# Minibinder variants against Dictyostelium trafficking protein particle complex subunit 5

An exposed phenylalanine marks the site on our target, trafficking protein particle complex subunit 5 from Dictyostelium discoideum. It belongs to a hydrophobic helical surface with a charged rim, across which an 87-residue minibinder lays two helices.

Target sequence: MSKAPVNIVDRPLSKGKGEINISSFAFLFSEMIQYCQDRIKAGHELEKKLSDMGYSIGPRLLELLCVREKNSKRETKLLGILSFIHTTVWKSLFGKPADSLEKSTEADDEYMISDNNMVVNKFISLPKHLSSLNCAAFVAGIIEGILCSAEFPARVTAHNVAVEGKRFPKTVILIKFNPEVIERNA

Starting binder: DMRRVYETFRELAEHIPPEDLARIATRALRRLVRFLRERGDDASLRVFRQPAPRGGMAVVIRLTIEDVTVDFEIDPQGNVEMYVRRN

Structure prediction before any mutation:
Amino acid sequence: MSKAPVNIVDRPLSKGKGEINISSFAFLFSEMIQYCQDRIKAGHELEKKLSDMGYSIGPRLLELLCVREKNSKRETKLLGILSFIHTTVWKSLFGKPADSLEKSTEADDEYMISDNNMVVNKFISLPKHLSSLNCAAFVAGIIEGILCSAEFPARVTAHNVAVEGKRFPKTVILIKFNPEVIERNA
Amino acid sequence: DMRRVYETFRELAEHIPPEDLARIATRALRRLVRFLRERGDDASLRVFRQPAPRGGMAVVIRLTIEDVTVDFEIDPQGNVEMYVRRN
Repeated sequence: MSKAPVNIVDRPLSKGKGEINISSFAFLFSEMIQYCQDRIKAGHELEKKLSDMGYSIGPRLLELLCVREKNSKRETKLLGILSFIHTTVWKSLFGKPADSLEKSTEADDEYMISDNNMVVNKFISLPKHLSSLNCAAFVAGIIEGILCSAEFPARVTAHNVAVEGKRFPKTVILIKFNPEVIERNA
Repeated sequence: DMRRVYETFRELAEHIPPEDLARIATRALRRLVRFLRERGDDASLRVFRQPAPRGGMAVVIRLTIEDVTVDFEIDPQGNVEMYVRRN
């Protein structure tokens, strides 16, 4: 039986479970990224390692999220899987949906997921010495692994975009789908 | 709910030596216990070693939340196992 000190009305039970899950991933990912940063000094090599590790984790996260959604069918549409990442996956990692999901105006095979607060989050915090780009590289790897495992092969990269008047950059996850995914969706 | 953490440890074992993974997991779960205690939950963490079936000494990270205990066992070969029981 929970010994919560707060009024039940003020804290929904579903939020309580979500906070534990989010905190578990946040602490683990923070410690893992820090470990890699301490071992790998070349920034290019570090980003590659983090992306590779994220790629390995992605399919497992997808499997766990799909099992928890009883009666959910597999996504067969491109916009369906993107919406799942924008909302369900992002909530699992960061406790909230991503700030935006946009289609590129310059390329039919590119989409972007953006988050203005990835570095600074109440439940997912990075140590001060970690760059938001390293965190973003890891997340890009996770998304790439999810997409490939769900049969939507893509290349996923992370970019920080400076925002005028803001201390922290906006993180943009760029998703470029393989041609067969675009042809199948047409 | 600890199944996600377990699956993540298993995937990380492909990329991180077992002794380093045990340190990473211990630090992460210690922070989780602190977070849970600050919310008023009854949580604790204990770390110890025991002989592994394949030889050497495994590290066991024992997480207790309320009446549930979860053991994460990391052996020297990188195998990760999870055992769950209700007290």

All structures and outcomes here are computed, with no binding measurements behind them. Every edit is made to the binder, starting from the current lead.

1. Phe9 to Val, Ile24 to Tyr and Gly40 to Gln are together predicted to destabilize the complex severely. In the starting design, Phe9 rests on target Leu28, Ile24 lies against target Glu31 and Tyr35, and loop residue Gly40 has no lasting partner. The candidate cannot be placed reliably, so crowding by the larger tyrosine is only a guess.

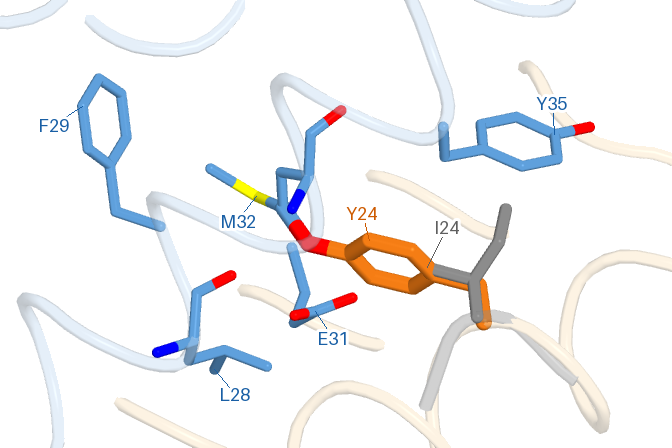
Ile24 to Tyr near target Leu28, Glu31, Met32 and Tyr35, with the old binder overlaid on the new pose (old side chain gray, new orange, target blue). Here and below, any dashes link polar atoms that lie close in one sampled model; the discussion ignores those that don't recur across predictions.

2. With Arg31 to Ile and Leu36 to Trp, both in helix 2, the modelled interface deteriorates sharply. Arg31 normally leans on target Phe27 and pairs with Glu31, while Leu36 meets target Ile20. No trustworthy pose emerges to show whether the lost charge or the added bulk matters more.

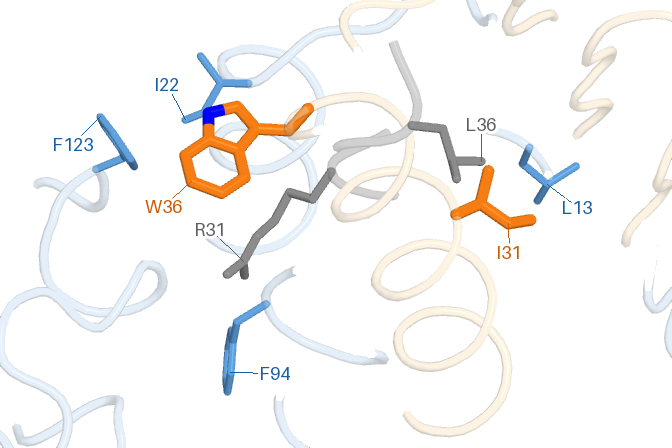
Arg31 to Ile and Leu36 to Trp near target Leu13, Ile22, Phe94 and Phe123, with the old binder overlaid on the new pose.

3. Asp1 to Gln with Phe9 to Tyr leaves the prediction essentially unchanged. Position 1 trades a salt bridge to target Arg68 for contact with Lys17 and a backbone hydrogen bond to Asn21. Tyr9 keeps an aromatic ring on target Leu28. A tie leaves the current lead in place.

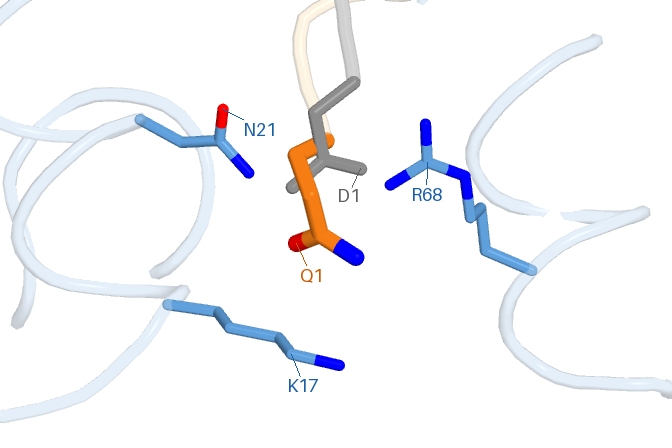
Asp1 to Gln beside target Lys17, Asn21 and Arg68.

4. Thr8 to Ile, Phe9 to Leu and His15 to Val, all in helix 1, are disfavored by the calculation. Positions 8 and 9 still reach target Leu28. Val15, however, only grazes target Met53 and Ser56 and cannot replace histidine's hydrogen bond to the serine. That is a plausible cost, though the edit is not isolated.

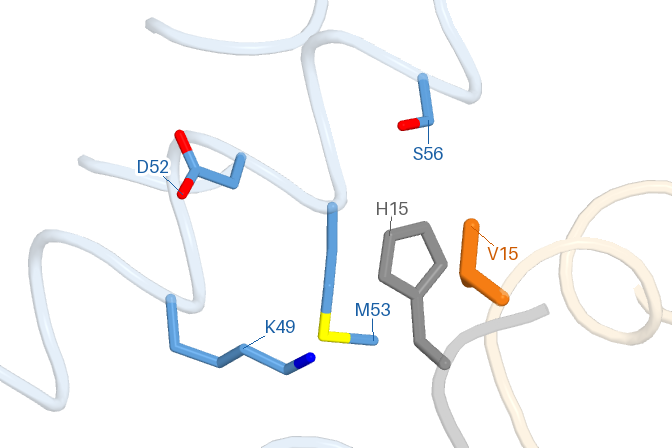
His15 to Val beside target Lys49, Asp52, Met53 and Ser56.

5. Arg4 to Val is computed to be neutral. This helix 1 arginine contacts target Phe25 and Leu64 and hydrogen-bonds to Ser92, but sits near the target's positive Arg68. Valine settles on target Leu61 instead. Relief of repulsion may offset the lost contacts.

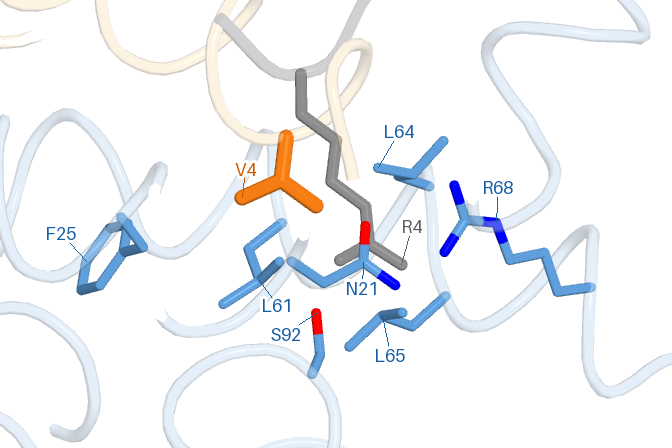
Arg4 to Val among target Phe25, Leu61, Leu64, Arg68 and Ser92.

6. Glu11 to Tyr is predicted to destabilize the complex. From helix 1, the glutamate lies across target Ser56, Ile57 and Arg60, forming a salt bridge with the last. Tyrosine packs against and hydrogen-bonds to Ser56 alone, and binder Glu7 also loses its bridge to Arg60. A large ring seems to fit this spot poorly.

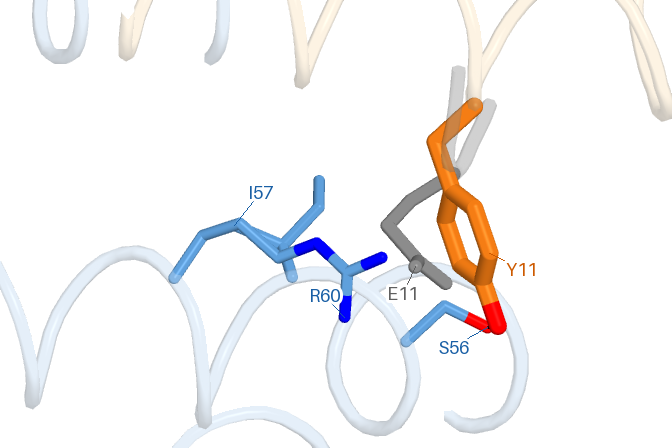
Glu11 to Tyr facing target Ser56, Ile57 and Arg60.

7. The calculation is indifferent to Arg3 to Leu with Glu66 to Phe. Leucine preserves the contact with target Leu64, and loop position 66, previously unengaged, reaches target Arg11. Binder Glu11 meanwhile loses its salt bridge to target Arg60, perhaps cancelling the added packing.

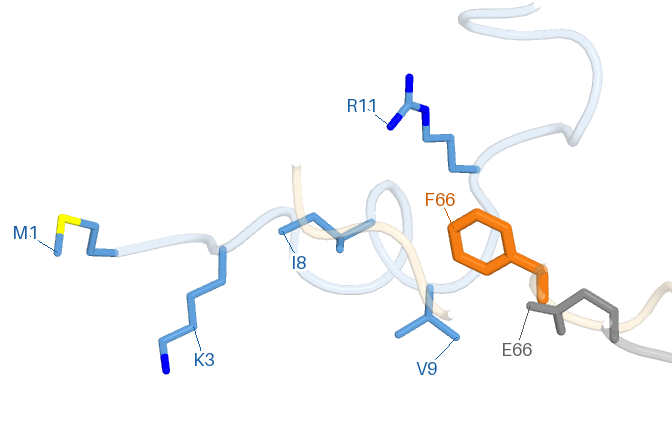
Glu66 to Phe near target Ile8, Val9 and Arg11.

8. With Phe9 to Met and Ile24 to Val, the modelled interface improves, and this candidate becomes the current lead. Met9 only brushes target Leu28, where the ring had packed, while Val24 keeps target Glu31 and Tyr35 and adds Met32. Less bulk may let the helices seat more comfortably, but neither edit can be credited alone.

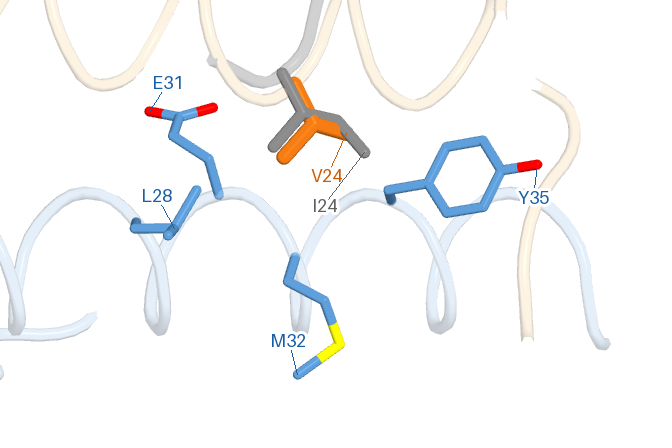
Ile24 to Val beside target Leu28, Glu31, Met32 and Tyr35.

9. Arg3 to Asp and Arg4 to Val make no appreciable computed difference. Asp3 stays on target Leu64 and gains a salt bridge to Arg68. Val4 gives up the hydrogen bond to target Ser92 and nestles among Phe25, Leu61 and Leu64. The charges look better matched, but contacts lost by binder Thr8 and His15 may offset that.

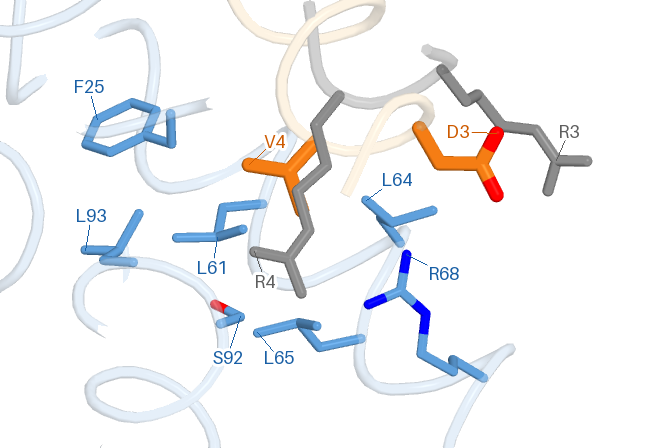
Arg3 to Asp and Arg4 to Val near target Phe25, Leu61, Leu64 and Arg68.

10. Val5 to Leu, Glu7 to Ala and Arg31 to Val are computed to be highly unfavorable. Leu5 meets target Leu28 more fully, but Ala7 loses target Arg60 and Leu64. Val31 retains target Phe27 without the arginine's bonds to Ser30 and Glu31. Removing a salt bridge from each helix at once may outweigh the extra packing.

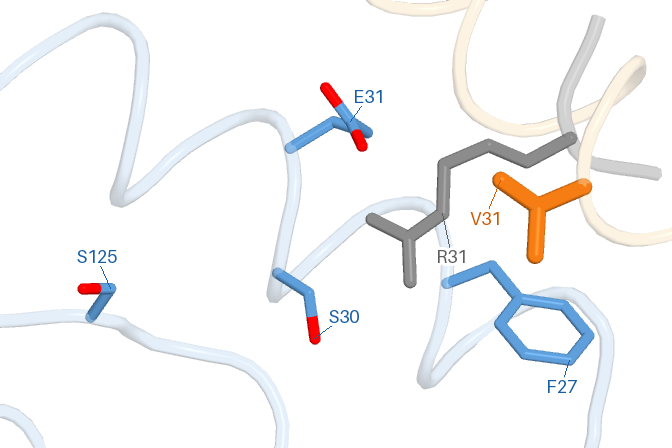
Arg31 to Val beside target Phe27, Ser30 and Glu31.

11. Arg4 to Tyr, His15 to Ile and Arg39 to Thr are strongly disfavored by the calculation. In the current lead, Arg4 engages target Phe25, Leu64 and Ser92, His15 meets target Lys49, Asp52, Met53 and Ser56, and Arg39 touches target Gly16. The candidate has no dependable pose from which to apportion the damage.

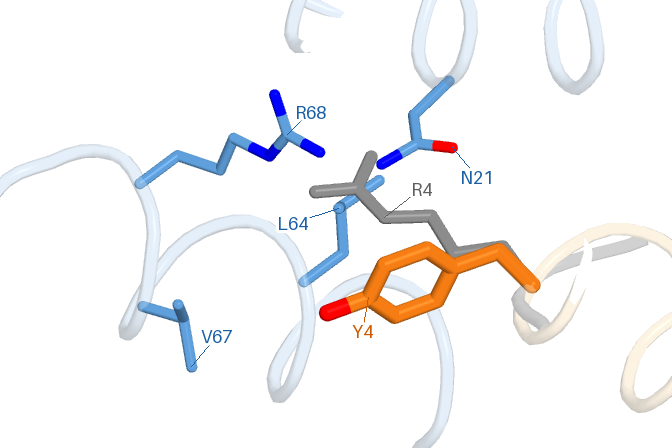
Arg4 to Tyr near target Asn21, Leu64, Val67 and Arg68, with the old binder overlaid on the new pose.

12. Arg4 to Val with Asp41 to Ile comes out level in the calculation. Val4 keeps target Phe25 and Leu64, while loop position 41 goes from no lasting contact to skimming target Ile20. Position 4 again appears to tolerate a small hydrophobic side chain.

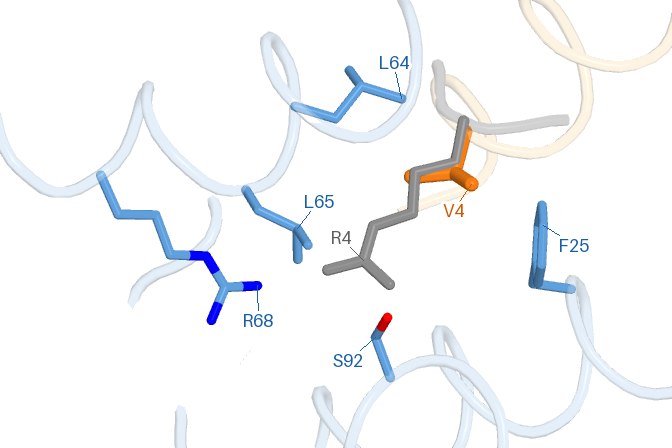
Arg4 to Val beside target Phe25, Leu64, Arg68 and Ser92.

13. Arg39 to Thr, by itself, is predicted to destabilize the complex greatly. The binder can no longer be positioned with confidence, so this edit could suffice to explain candidate 11. The arginine's contact with target Gly16 hardly accounts for so large an effect. Its reach toward target Glu19, a salt bridge partner in the starting design, may matter, or a beta-branched threonine may disturb the end of helix 2.

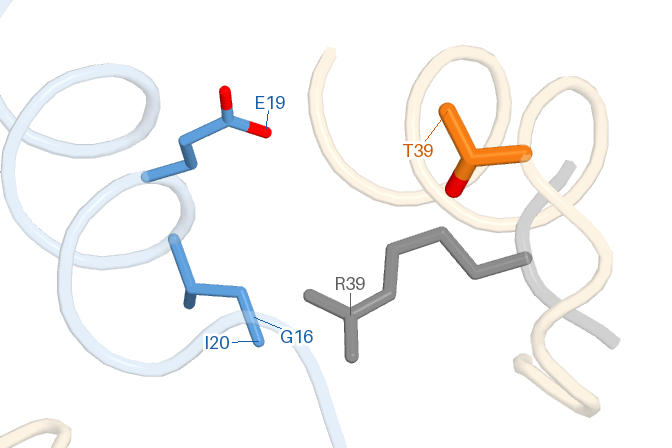
Arg39 to Thr near target Gly16, Glu19 and Ile20.

14. Arg3 to Asp, Glu11 to Gly and Val24 to Ile are favored by the calculation, and all are carried forward. Positions 3 and 24 keep their partners. Gly11 surrenders the salt bridge to target Arg60 and scarcely reaches the surface, but binder Arg10, Leu12 and Glu14 gain contacts with target Arg60, Met53 and Ser56, respectively. Removing the side chain may let helix 1 settle closer, although the credit belongs to the whole set.

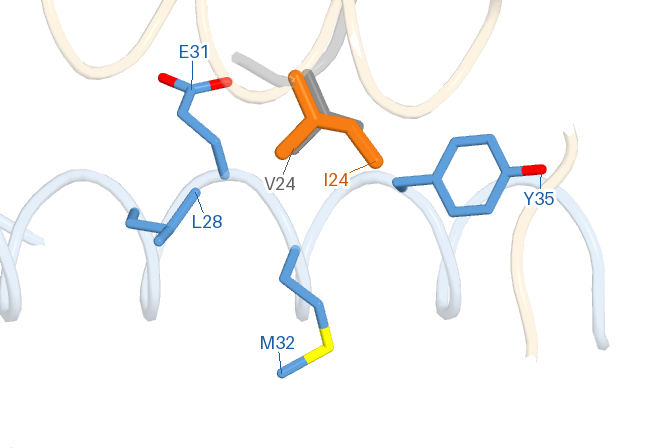
Val24 to Ile beside target Leu28, Glu31, Met32 and Tyr35.

15. After Asp1 to Ser and Arg31 to Ser, predicted stability is about the same. Ser1 keeps a backbone hydrogen bond to target Asn21 but loses the bridge to Arg68. Ser31 still touches target Phe27, without bonds to Ser30 or Glu31. The polar contacts of binder Arg31 thus seem dispensable in this setting.

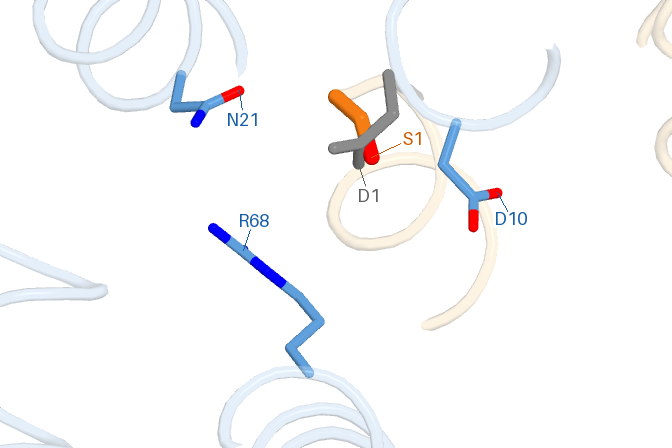
Asp1 to Ser near target Asp10, Asn21 and Arg68.

16. Gly11 to Thr is computed to be slightly unfavorable. Threonine makes fuller contact with target Ser56 and Ile57, yet binder Asp3 loses target Leu64, and binder Arg4 loses its packing on target Asn21. Filling this space may nudge the start of helix 1 out of position.

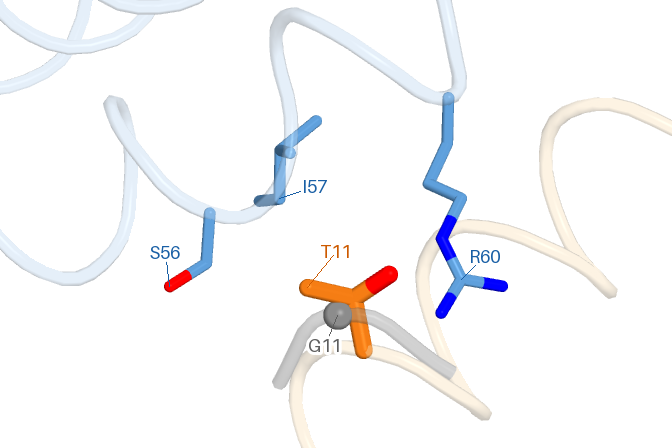
Gly11 to Thr facing target Ser56, Ile57 and Arg60.

17. Asp3 to Phe, Thr8 to Gly and Leu12 to Ile leave the modelled interface no better or worse. Phe3 adds target Pro5 and Ile8 to Leu64, whereas Gly8 largely gives up target Leu28 and Ile57. Ile12 keeps target Met32 and Met53 and swaps Ile57 for Leu28. Packing gained at the edge may balance packing lost in the middle.

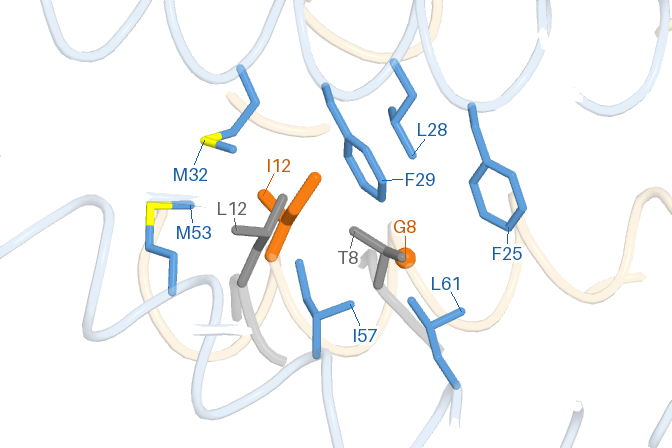
Leu12 to Ile and Thr8 to Gly among target Leu28, Phe29, Met32, Met53 and Ile57.

18. With Asp1 to Ser, Ala28 to Leu and Leu32 to Asp, the modelled interface deteriorates. The pose shifts, and Ser1 only skims target Asn21. The binder's new Leu28 reaches target Glu31 as well as Phe27 and Leu28, while Asp32 hydrogen-bonds to target Ser24 but abandons Phe27. Extra bulk in a tight spot and a charge beside a hydrophobic patch are both plausible causes.

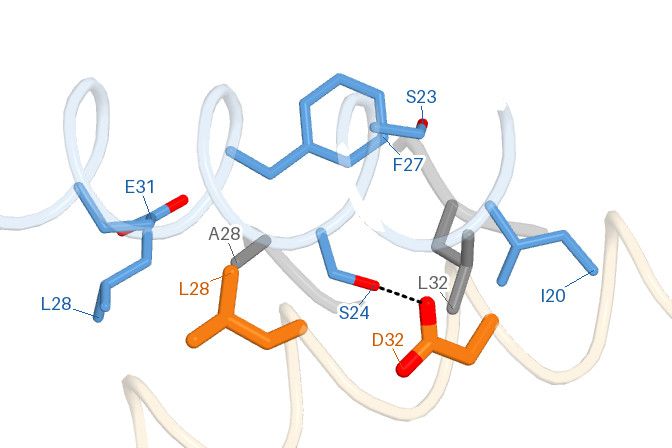
Ala28 to Leu and Leu32 to Asp near target Ser24, Phe27, Leu28 and Glu31.

19. Asp1 to Ser alone is slightly favored by the calculation and is kept. The terminal residue loses its salt bridge to target Arg68 and its backbone hydrogen bond to Asn21, and binder Glu7 loses its bridge to target Arg60. These contacts do not explain the gain. The result does suggest that candidate 18 suffers from its helix 2 edits.

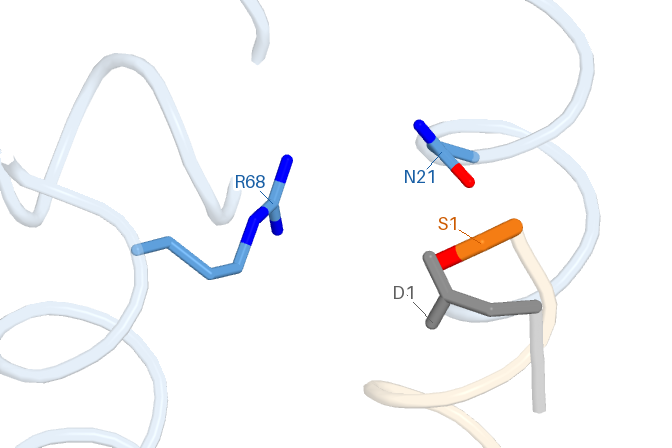
Asp1 to Ser beside target Asn21 and Arg68.

Candidate 19 is the best overall, with a predicted complex far more favorable than the starting one. It carries Asp1 to Ser, Arg3 to Asp, Phe9 to Met and Glu11 to Gly, position 24 having returned to isoleucine.

Final binder: SMDRVYETMRGLAEHIPPEDLARIATRALRRLVRFLRERGDDASLRVFRQPAPRGGMAVVIRLTIEDVTVDFEIDPQGNVEMYVRRN

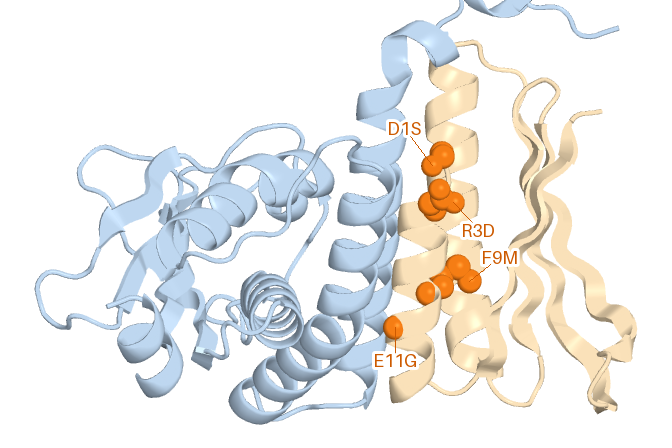
The final complex, with the target pale blue, the binder pale orange and side chains that differ from the start as orange spheres.

The predictions favor a binder that covers the target's hydrophobic patch with closely fitting side chains. Binder Thr8, Leu12 and Ile16 together cover target Leu28, Met32, Tyr35, Met53 and Ile57. In helix 2, isoleucine or valine at 24 meets target Glu31 and Tyr35, binder Ala28, Leu32 and Phe35 surround target Phe27, and binder Leu36 covers target Ile20. The preferred designs have methionine at 9 and glycine at 11, though each arrives with other edits.

At the rim, the calculation most clearly favors keeping binder Arg39, which pairs with target Glu19 in the final model. That model also has binder Glu14 pairing with target Arg60, His15 hydrogen-bonding to target Ser56, Asp20 to target Tyr35, and Arg27 and Arg31 pairing with target Glu31. Binder positions 1, 3 and 4 accept varied side chains. The predictions argue against threonine at 39 and against tyrosine or, mildly, threonine at 11. On the weaker evidence of combined edits, they also discourage a large ring at 24, bulk at 28 together with charge at 32, and stripping salt bridges from both helices at once.